# Antibody substitutions against ribosomal protein bS16

A tyrosine on one of the target's strands anchors the site studied here, with a helix on one side and proline-bearing loops on the other. The target is bS16, a protein of the bacterial small ribosomal subunit. The binder is an antibody Fv with a heavy chain (HC) and a light chain (LC), each numbered sequentially. Every structure and binding verdict here comes from computation, not experiment.

Target sequence: MVKIRLKRMGKKRKPFYHVVVADARTARDGKIIDKVGTYDPMTTPSTINIDLEKVTTWIKNGAKPTETAKKLIDIAEKAGK

Starting design: VH: QVQLQQPGTDLVKPGASVKLSCKASGYAIILAFIHWVKQRPGQGLEWIGNILGIDNTINQNEKFKNKATLTVDKSSSTAYMHLSSLTSEDSAVYYCAIWFDDSSYWGQGTTLTVSS VL: DIVMTQSQKFMSTSVGDRVSVTCKASQNINSYVAWYQQKPGQSPKALIYSASTRASGVPDRFTGSGSGTDFTLTISDVQSEDLTEYFCEQNYNGRYTFGGGTKLEIK

That tyrosine is target Y39. In the starting model, HC CDR-H1 reaches it and the helix, CDR-H2 faces target R8, P15 and Y17, and CDR-H3 and the LC meet the loop around target P45. Each variant is made from, and compared with, the best design so far, called the incumbent.

## HC D55A

Is the HC D55A variant predicted to bind worse than the incumbent?

Result: Yes, worse. In CDR-H2, HC D55 forms a salt bridge with target R8 and a hydrogen bond with target Y17. Alanine's methyl group can do neither, which probably explains the decline, although the variant yields no reliable bound model. Aspartate stays.

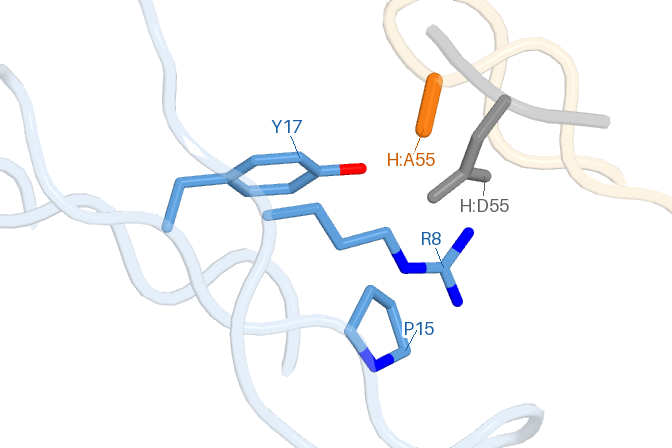
HC D55A near target R8, P15 and Y17, with the old side chain gray, the new one orange and target residues blue. In every panel, a dashed line is a polar contact in that particular model; only those that persist from model to model count as bonds in the text.

## HC D55G

Pick the word for the HC D55G variant's predicted binding: stronger or weaker?

Result: Weaker. Glycine frees the CDR-H2 backbone but offers no side chain to target R8 or Y17. Its placement is uncertain, but the missing carboxylate is a likely cause shared with alanine. The incumbent stands.

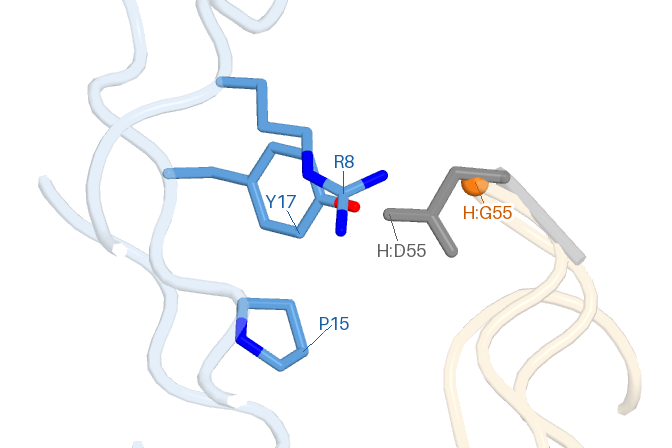
HC D55G with target R8, P15 and Y17.

## HC L31R

What is the expected binding outcome of HC L31R?

Result: Probably diminished binding. HC L31, in CDR-H1, rests against target Y39, K71 and L72, and its backbone hydrogen-bonds to Y39. Arginine would bring a positive charge into this largely nonpolar patch, close to a lysine. That mismatch is an inference, since the variant cannot be placed with confidence. Leucine is retained.

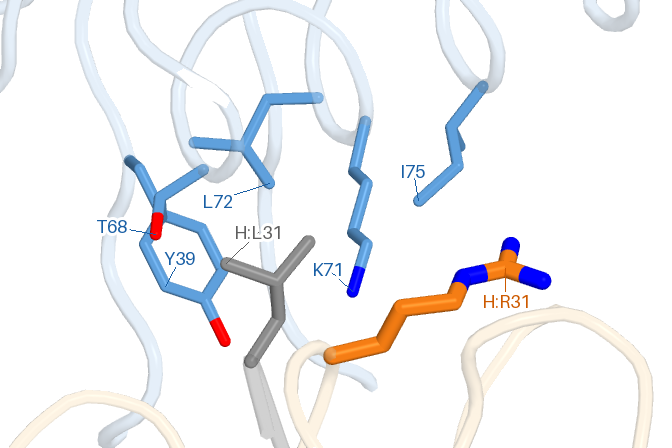
HC L31R with target Y39, T68, K71, L72 and I75.

## HC L31H

Judge the HC L31H variant: does predicted binding drop?

Result: Yes, it drops. Histidine is usually uncharged, but its flat, polar ring may fit poorly where leucine nestles among target Y39, K71 and L72. No dependable model shows what it does instead, and the substitution is set aside.

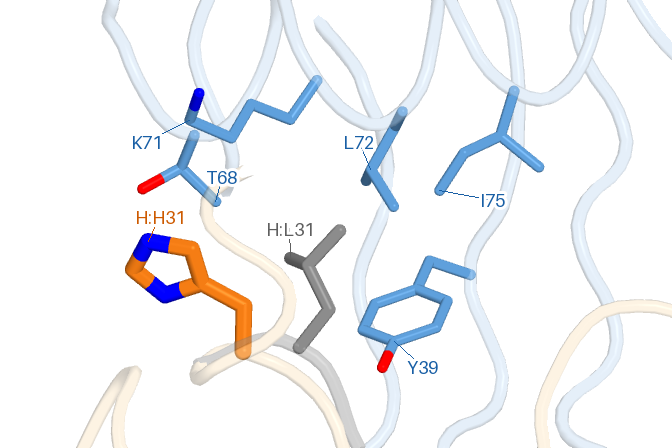
HC L31H with target Y39, T68, K71, L72 and I75.

## LC Y49V

Is the LC Y49V variant modelled as a weaker or stronger partner for the target?

Result: Weaker, it appears. LC Y49 is a framework residue that lies against target P45, and aromatic rings make good partners for proline. Valine is hydrophobic but short, so it probably cannot cover the same surface. The variant's contacts are unresolved, and tyrosine stays.

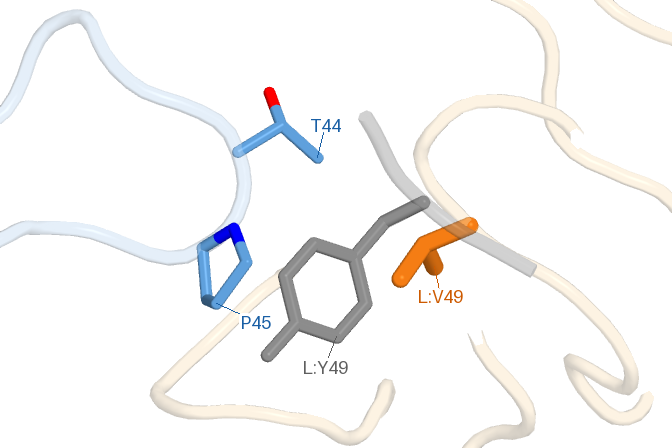
LC Y49V with target T44 and P45.

## LC Y49K

Is predicted binding gained or reduced with LC Y49K?

Result: Reduced. Lysine has the reach that valine lacks, but it presents a flexible, charged chain to target P45 in place of a flat face. The lost ring is a plausible cause, though the bound arrangement is again uncertain. The starting design remains the incumbent.

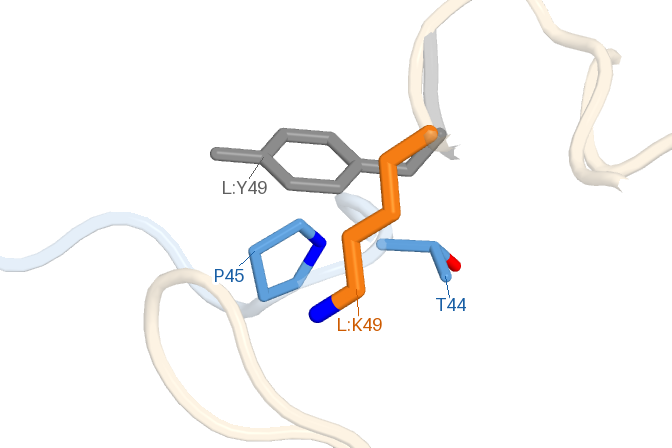
LC Y49K, laid onto the earlier design's pose, with target T44 and P45.

## HC I54L

Is the HC I54L variant predicted to bind worse than the incumbent?

Result: No, better. In CDR-H2, HC I54 touches target Y17 and Y39, whereas leucine keeps only Y17. Elsewhere, HC Y27 loses target I75 and HC F100 loses target I48, so the contacts do not explain the gain. Leucine branches farther from the backbone and may sit more comfortably in this loop. The variant becomes the incumbent.

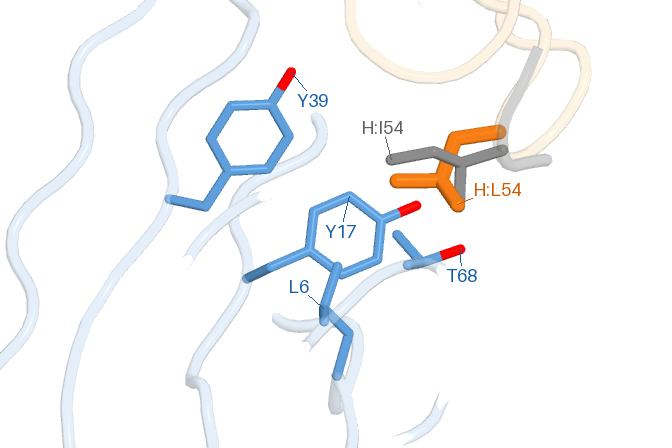
HC I54L with target L6, Y17, Y39 and T68.

## HC A28P

Which word describes the HC A28P variant's predicted binding: stronger or weaker?

Result: Neither; about equal. HC A28, in CDR-H1, has no consistent target partner, while proline meets K71 and I75 on the target helix. HC L54 also picks up target Y39, but HC Y27 lets go of target K71. The gains and the loss may offset each other. The incumbent keeps its alanine.

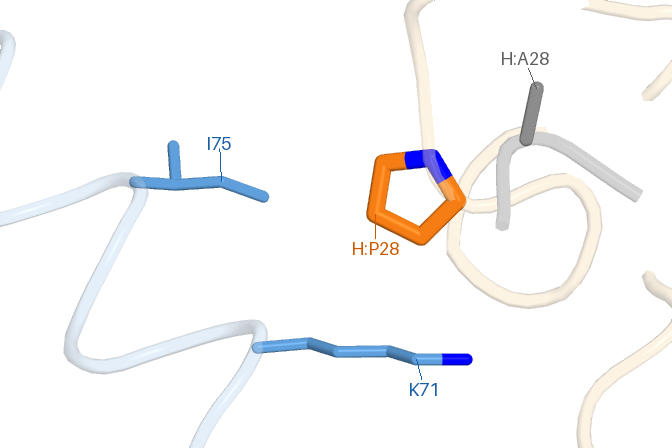
HC A28P with target K71 and I75.

## HC A32P

What binding outcome is expected from HC A32P?

Result: Probably improved binding. Alanine at this CDR-H1 position only grazes target Y39, and proline only grazes Y39 and S46. The larger changes are nearby: HC I30 now meets target T68, and HC L54 meets target L6 and Y39, although HC Y27 loses target K71. Proline restricts the backbone, so it may help by shaping the loop and positioning other side chains. It joins HC L54 in the new incumbent.

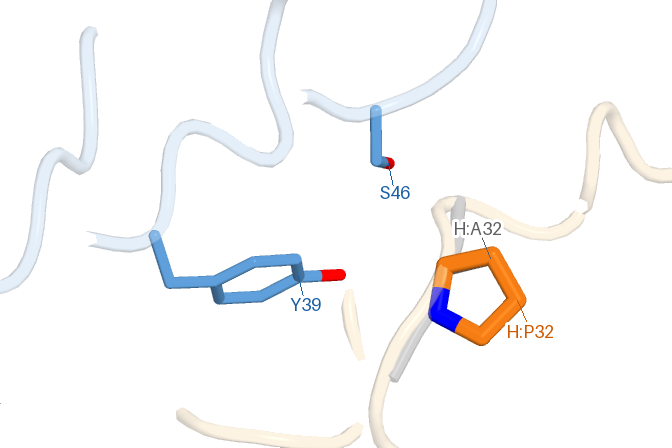
HC A32P with target Y39 and S46.

## HC D55L

Judge the HC D55L variant: does computed binding to the target drop?

Result: Yes, it drops sharply, and no credible bound model emerges. Leucine roughly matches aspartate in size and branching, yet cannot pair with target R8 or hydrogen-bond to target Y17. Together with alanine and glycine, it suggests that this CDR-H2 position depends on polar chemistry that bulk cannot replace. Aspartate stays.

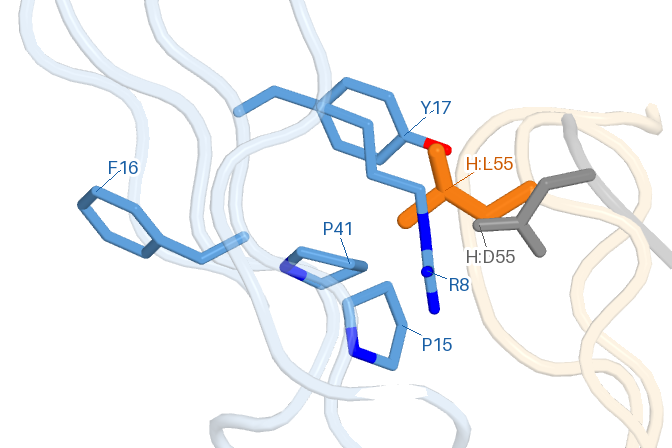
HC D55L, laid onto the earlier design's pose, with target R8, P15, F16, Y17 and P41.

## HC L52K

Is the HC L52K variant a weaker or stronger predicted partner for the target?

Result: Much weaker, it appears. HC L52, in CDR-H2, sits against target P15 and P41. These nonpolar rings offer nothing to balance a lysine's charge, so burying it there would probably be costly. The variant's position on the target is unresolved, and leucine is kept.

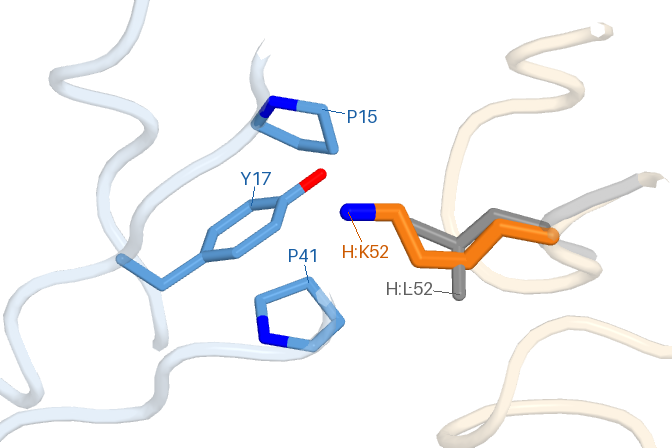
HC L52K, laid onto the earlier design's pose, with target P15, Y17 and P41.

## HC A28P, with HC P32 present

Is predicted binding gained or reduced with HC A28P on this incumbent?

Result: Gained. HC A28 now touches target K71, and proline keeps that same partner, so no new contact accounts for the improvement. The background differs from the earlier, neutral attempt only by HC A32P, which suggests that the prolines cooperate in setting the shape of CDR-H1. A substitution's value can depend on its neighbors. This variant becomes the incumbent.

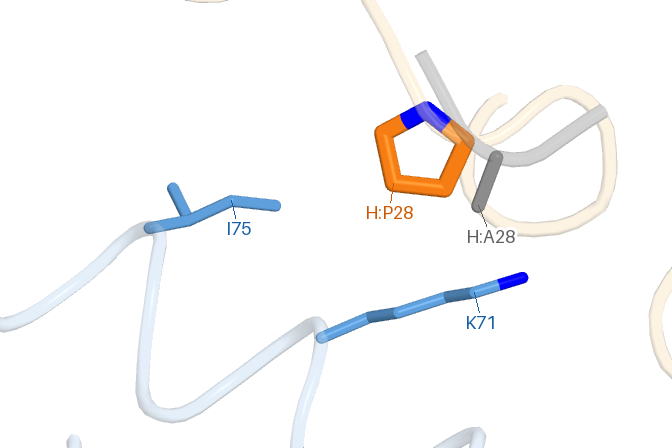
HC A28P with target K71 and I75.

## HC N56G

Is the HC N56G variant expected to bind worse than the incumbent?

Result: No, they are comparable. Neither asparagine nor glycine at this CDR-H2 position holds a lasting contact with the target. Although it directly follows HC D55, this side chain seems to contribute little. The incumbent keeps asparagine.

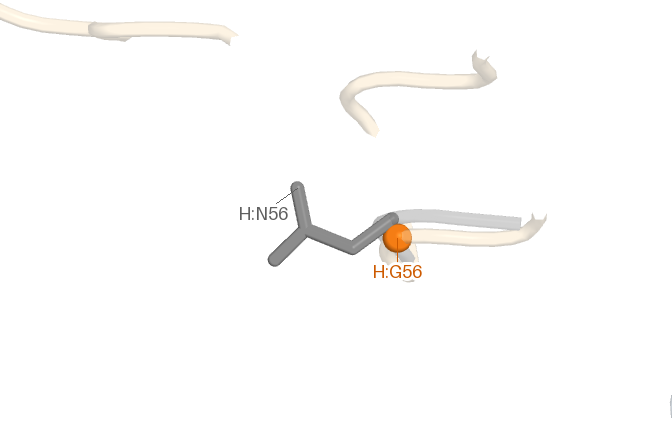
HC N56G, with no target residue close enough to be drawn.

## HC P28H

Choose a word for the HC P28H variant's predicted binding: stronger or weaker?

Result: Weaker. Histidine touches target K71 just as proline does, so a lost partner is not the explanation. Like alanine, it lacks proline's hold on the backbone, which fits the idea that this version of CDR-H1 benefits from constraint. Proline stays.

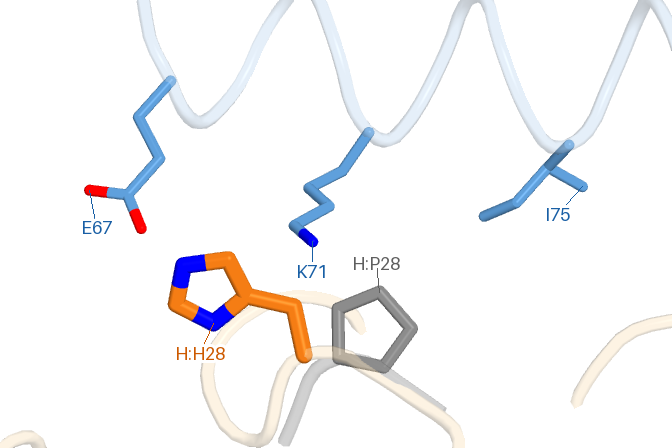
HC P28H with target E67, K71 and I75.

## HC Y27L

What is the expected effect of HC Y27L on binding?

Result: Probably improved binding. In the incumbent, HC Y27 in CDR-H1 has no stable contact with the target. Leucine lies against target K71, whose long hydrocarbon stem suits a nonpolar neighbor. The backbone of HC G26 also gains a hydrogen bond to K71, and HC P28 reaches target E67 and T68. The smaller side chain seems to let the loop settle along the helix. The variant takes over as incumbent.

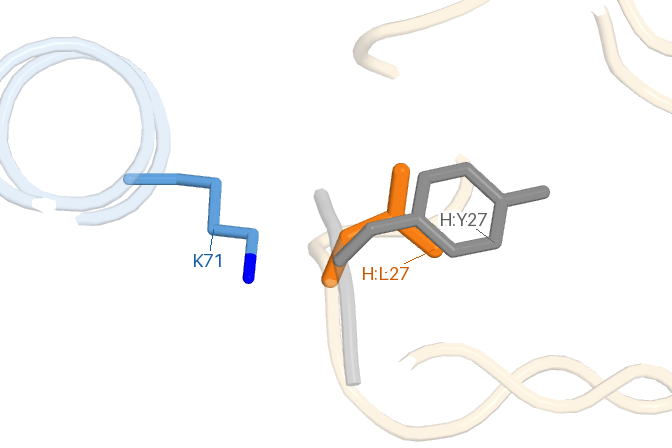
HC Y27L with target K71, the old binder laid onto the new pose.

## HC L31V

Judge the HC L31V variant: does modelled binding drop?

Result: Yes, it drops steeply. HC L31 now spans target Y39, T68, K71 and L72. Valine preserves the backbone hydrogen bond and the packing with Y39 but loses the helix residues, while HC P28 and I30 both part from target T68. Being nonpolar is apparently not enough. Read alongside arginine and histidine, valine suggests that this position needs leucine's reach and shape as well. Leucine stays.

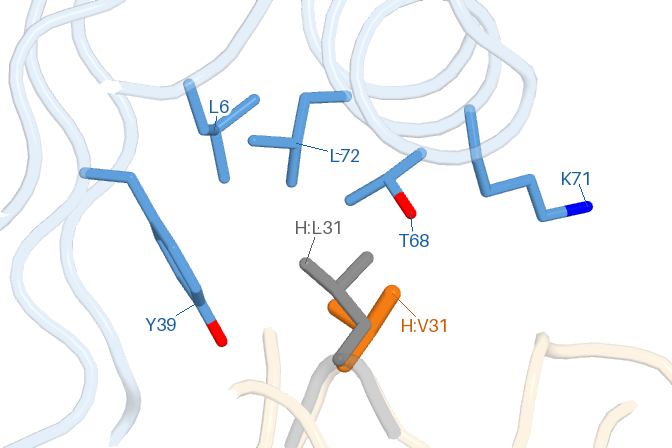
HC L31V with target L6, Y39, T68, K71 and L72.

## HC L52I

Is the HC L52I variant predicted to be a weaker or stronger partner for the target?

Result: Apparently neither. Isoleucine keeps target P41 but gives up P15. In CDR-H3, HC W99 loses its backbone hydrogen bonding with target S46, and HC F100 no longer touches that serine. The contacts do not reveal why these losses cost so little. Set beside lysine, the outcome suggests that nonpolar character matters more here than exact branching. The incumbent is unchanged.

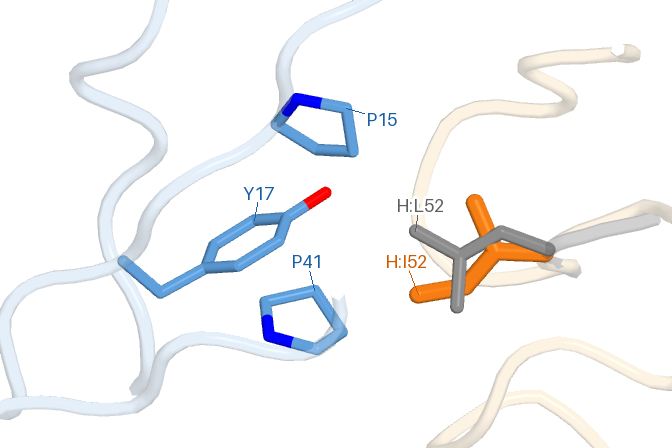
HC L52I with target P15, Y17 and P41.

## LC Y49K, with the revised HC

Is computed binding gained or reduced with LC Y49K on this incumbent?

Result: Reduced. This time the lysine can be placed, and it touches target P45 as tyrosine does. Contact alone therefore does not explain the difference. As with the earlier substitutions at this framework position, the likely loss is the broad aromatic face against proline. Tyrosine is retained.

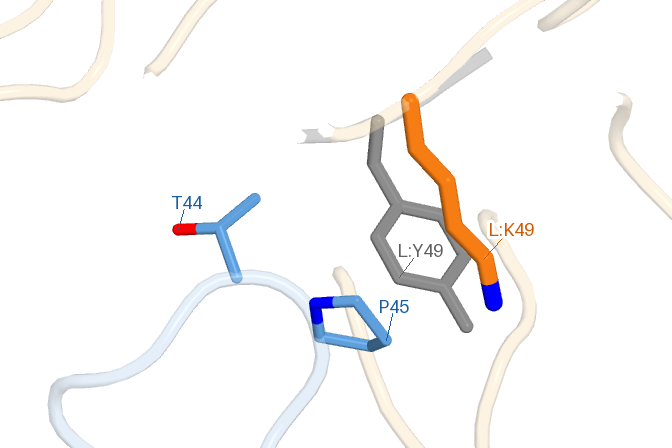
LC Y49K with target T44 and P45.

## The final design

The best design overall carries HC Y27L + A28P + A32P + I54L, with the LC unchanged. It is predicted to bind far better than the starting design, and its interface is modelled with confidence.

Final design: VH: QVQLQQPGTDLVKPGASVKLSCKASGLPIILPFIHWVKQRPGQGLEWIGNILGLDNTINQNEKFKNKATLTVDKSSSTAYMHLSSLTSEDSAVYYCAIWFDDSSYWGQGTTLTVSS VL: DIVMTQSQKFMSTSVGDRVSVTCKASQNINSYVAWYQQKPGQSPKALIYSASTRASGVPDRFTGSGSGTDFTLTISDVQSEDLTEYFCEQNYNGRYTFGGGTKLEIK

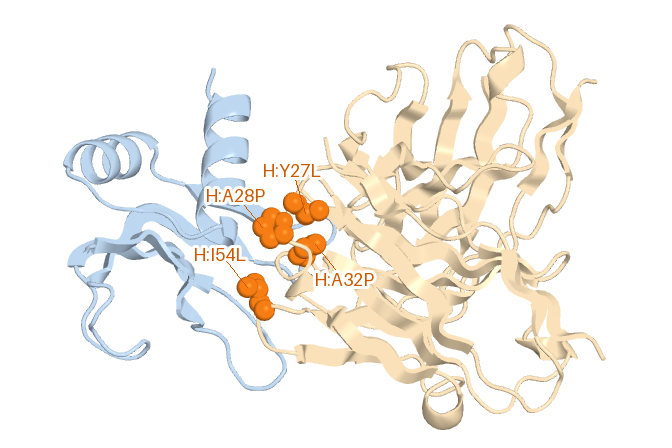
The whole final complex, with the target pale blue, the binder pale orange and the side chains that differ from the start as orange spheres.

## What this target wants from a binder

Around target Y39 and the helix, the predictions favor well-fitted nonpolar side chains on a constrained CDR-H1. HC L31 bridges Y39 to target T68, K71 and L72, while HC L27, P28 and I30 line the helix. HC P32 seems to work through loop shape, and HC P28 helps only once it is present.

In CDR-H2, they favor aspartate at HC 55 for target R8 and Y17, leucine at HC 54 for target L6, Y17 and Y39, and leucine or isoleucine at HC 52 beside target P41. HC 56 tolerates glycine.

Against target P45, they favor tyrosine at LC 49. Other aromatic residues complete the modelled interface, though no variant tests them: HC F33 on target P15, P41 and M42; HC W99 along target T44 to S46; HC F100 on target Y39, S46, I48, L72 and I75; and LC Y96 hydrogen-bonded to target T44.

The predictions argue against removing the HC 55 carboxylate, putting a positive charge at HC 31 or 52, shortening HC 31, placing histidine at HC 28 or 31, or trading the LC 49 ring for valine or lysine.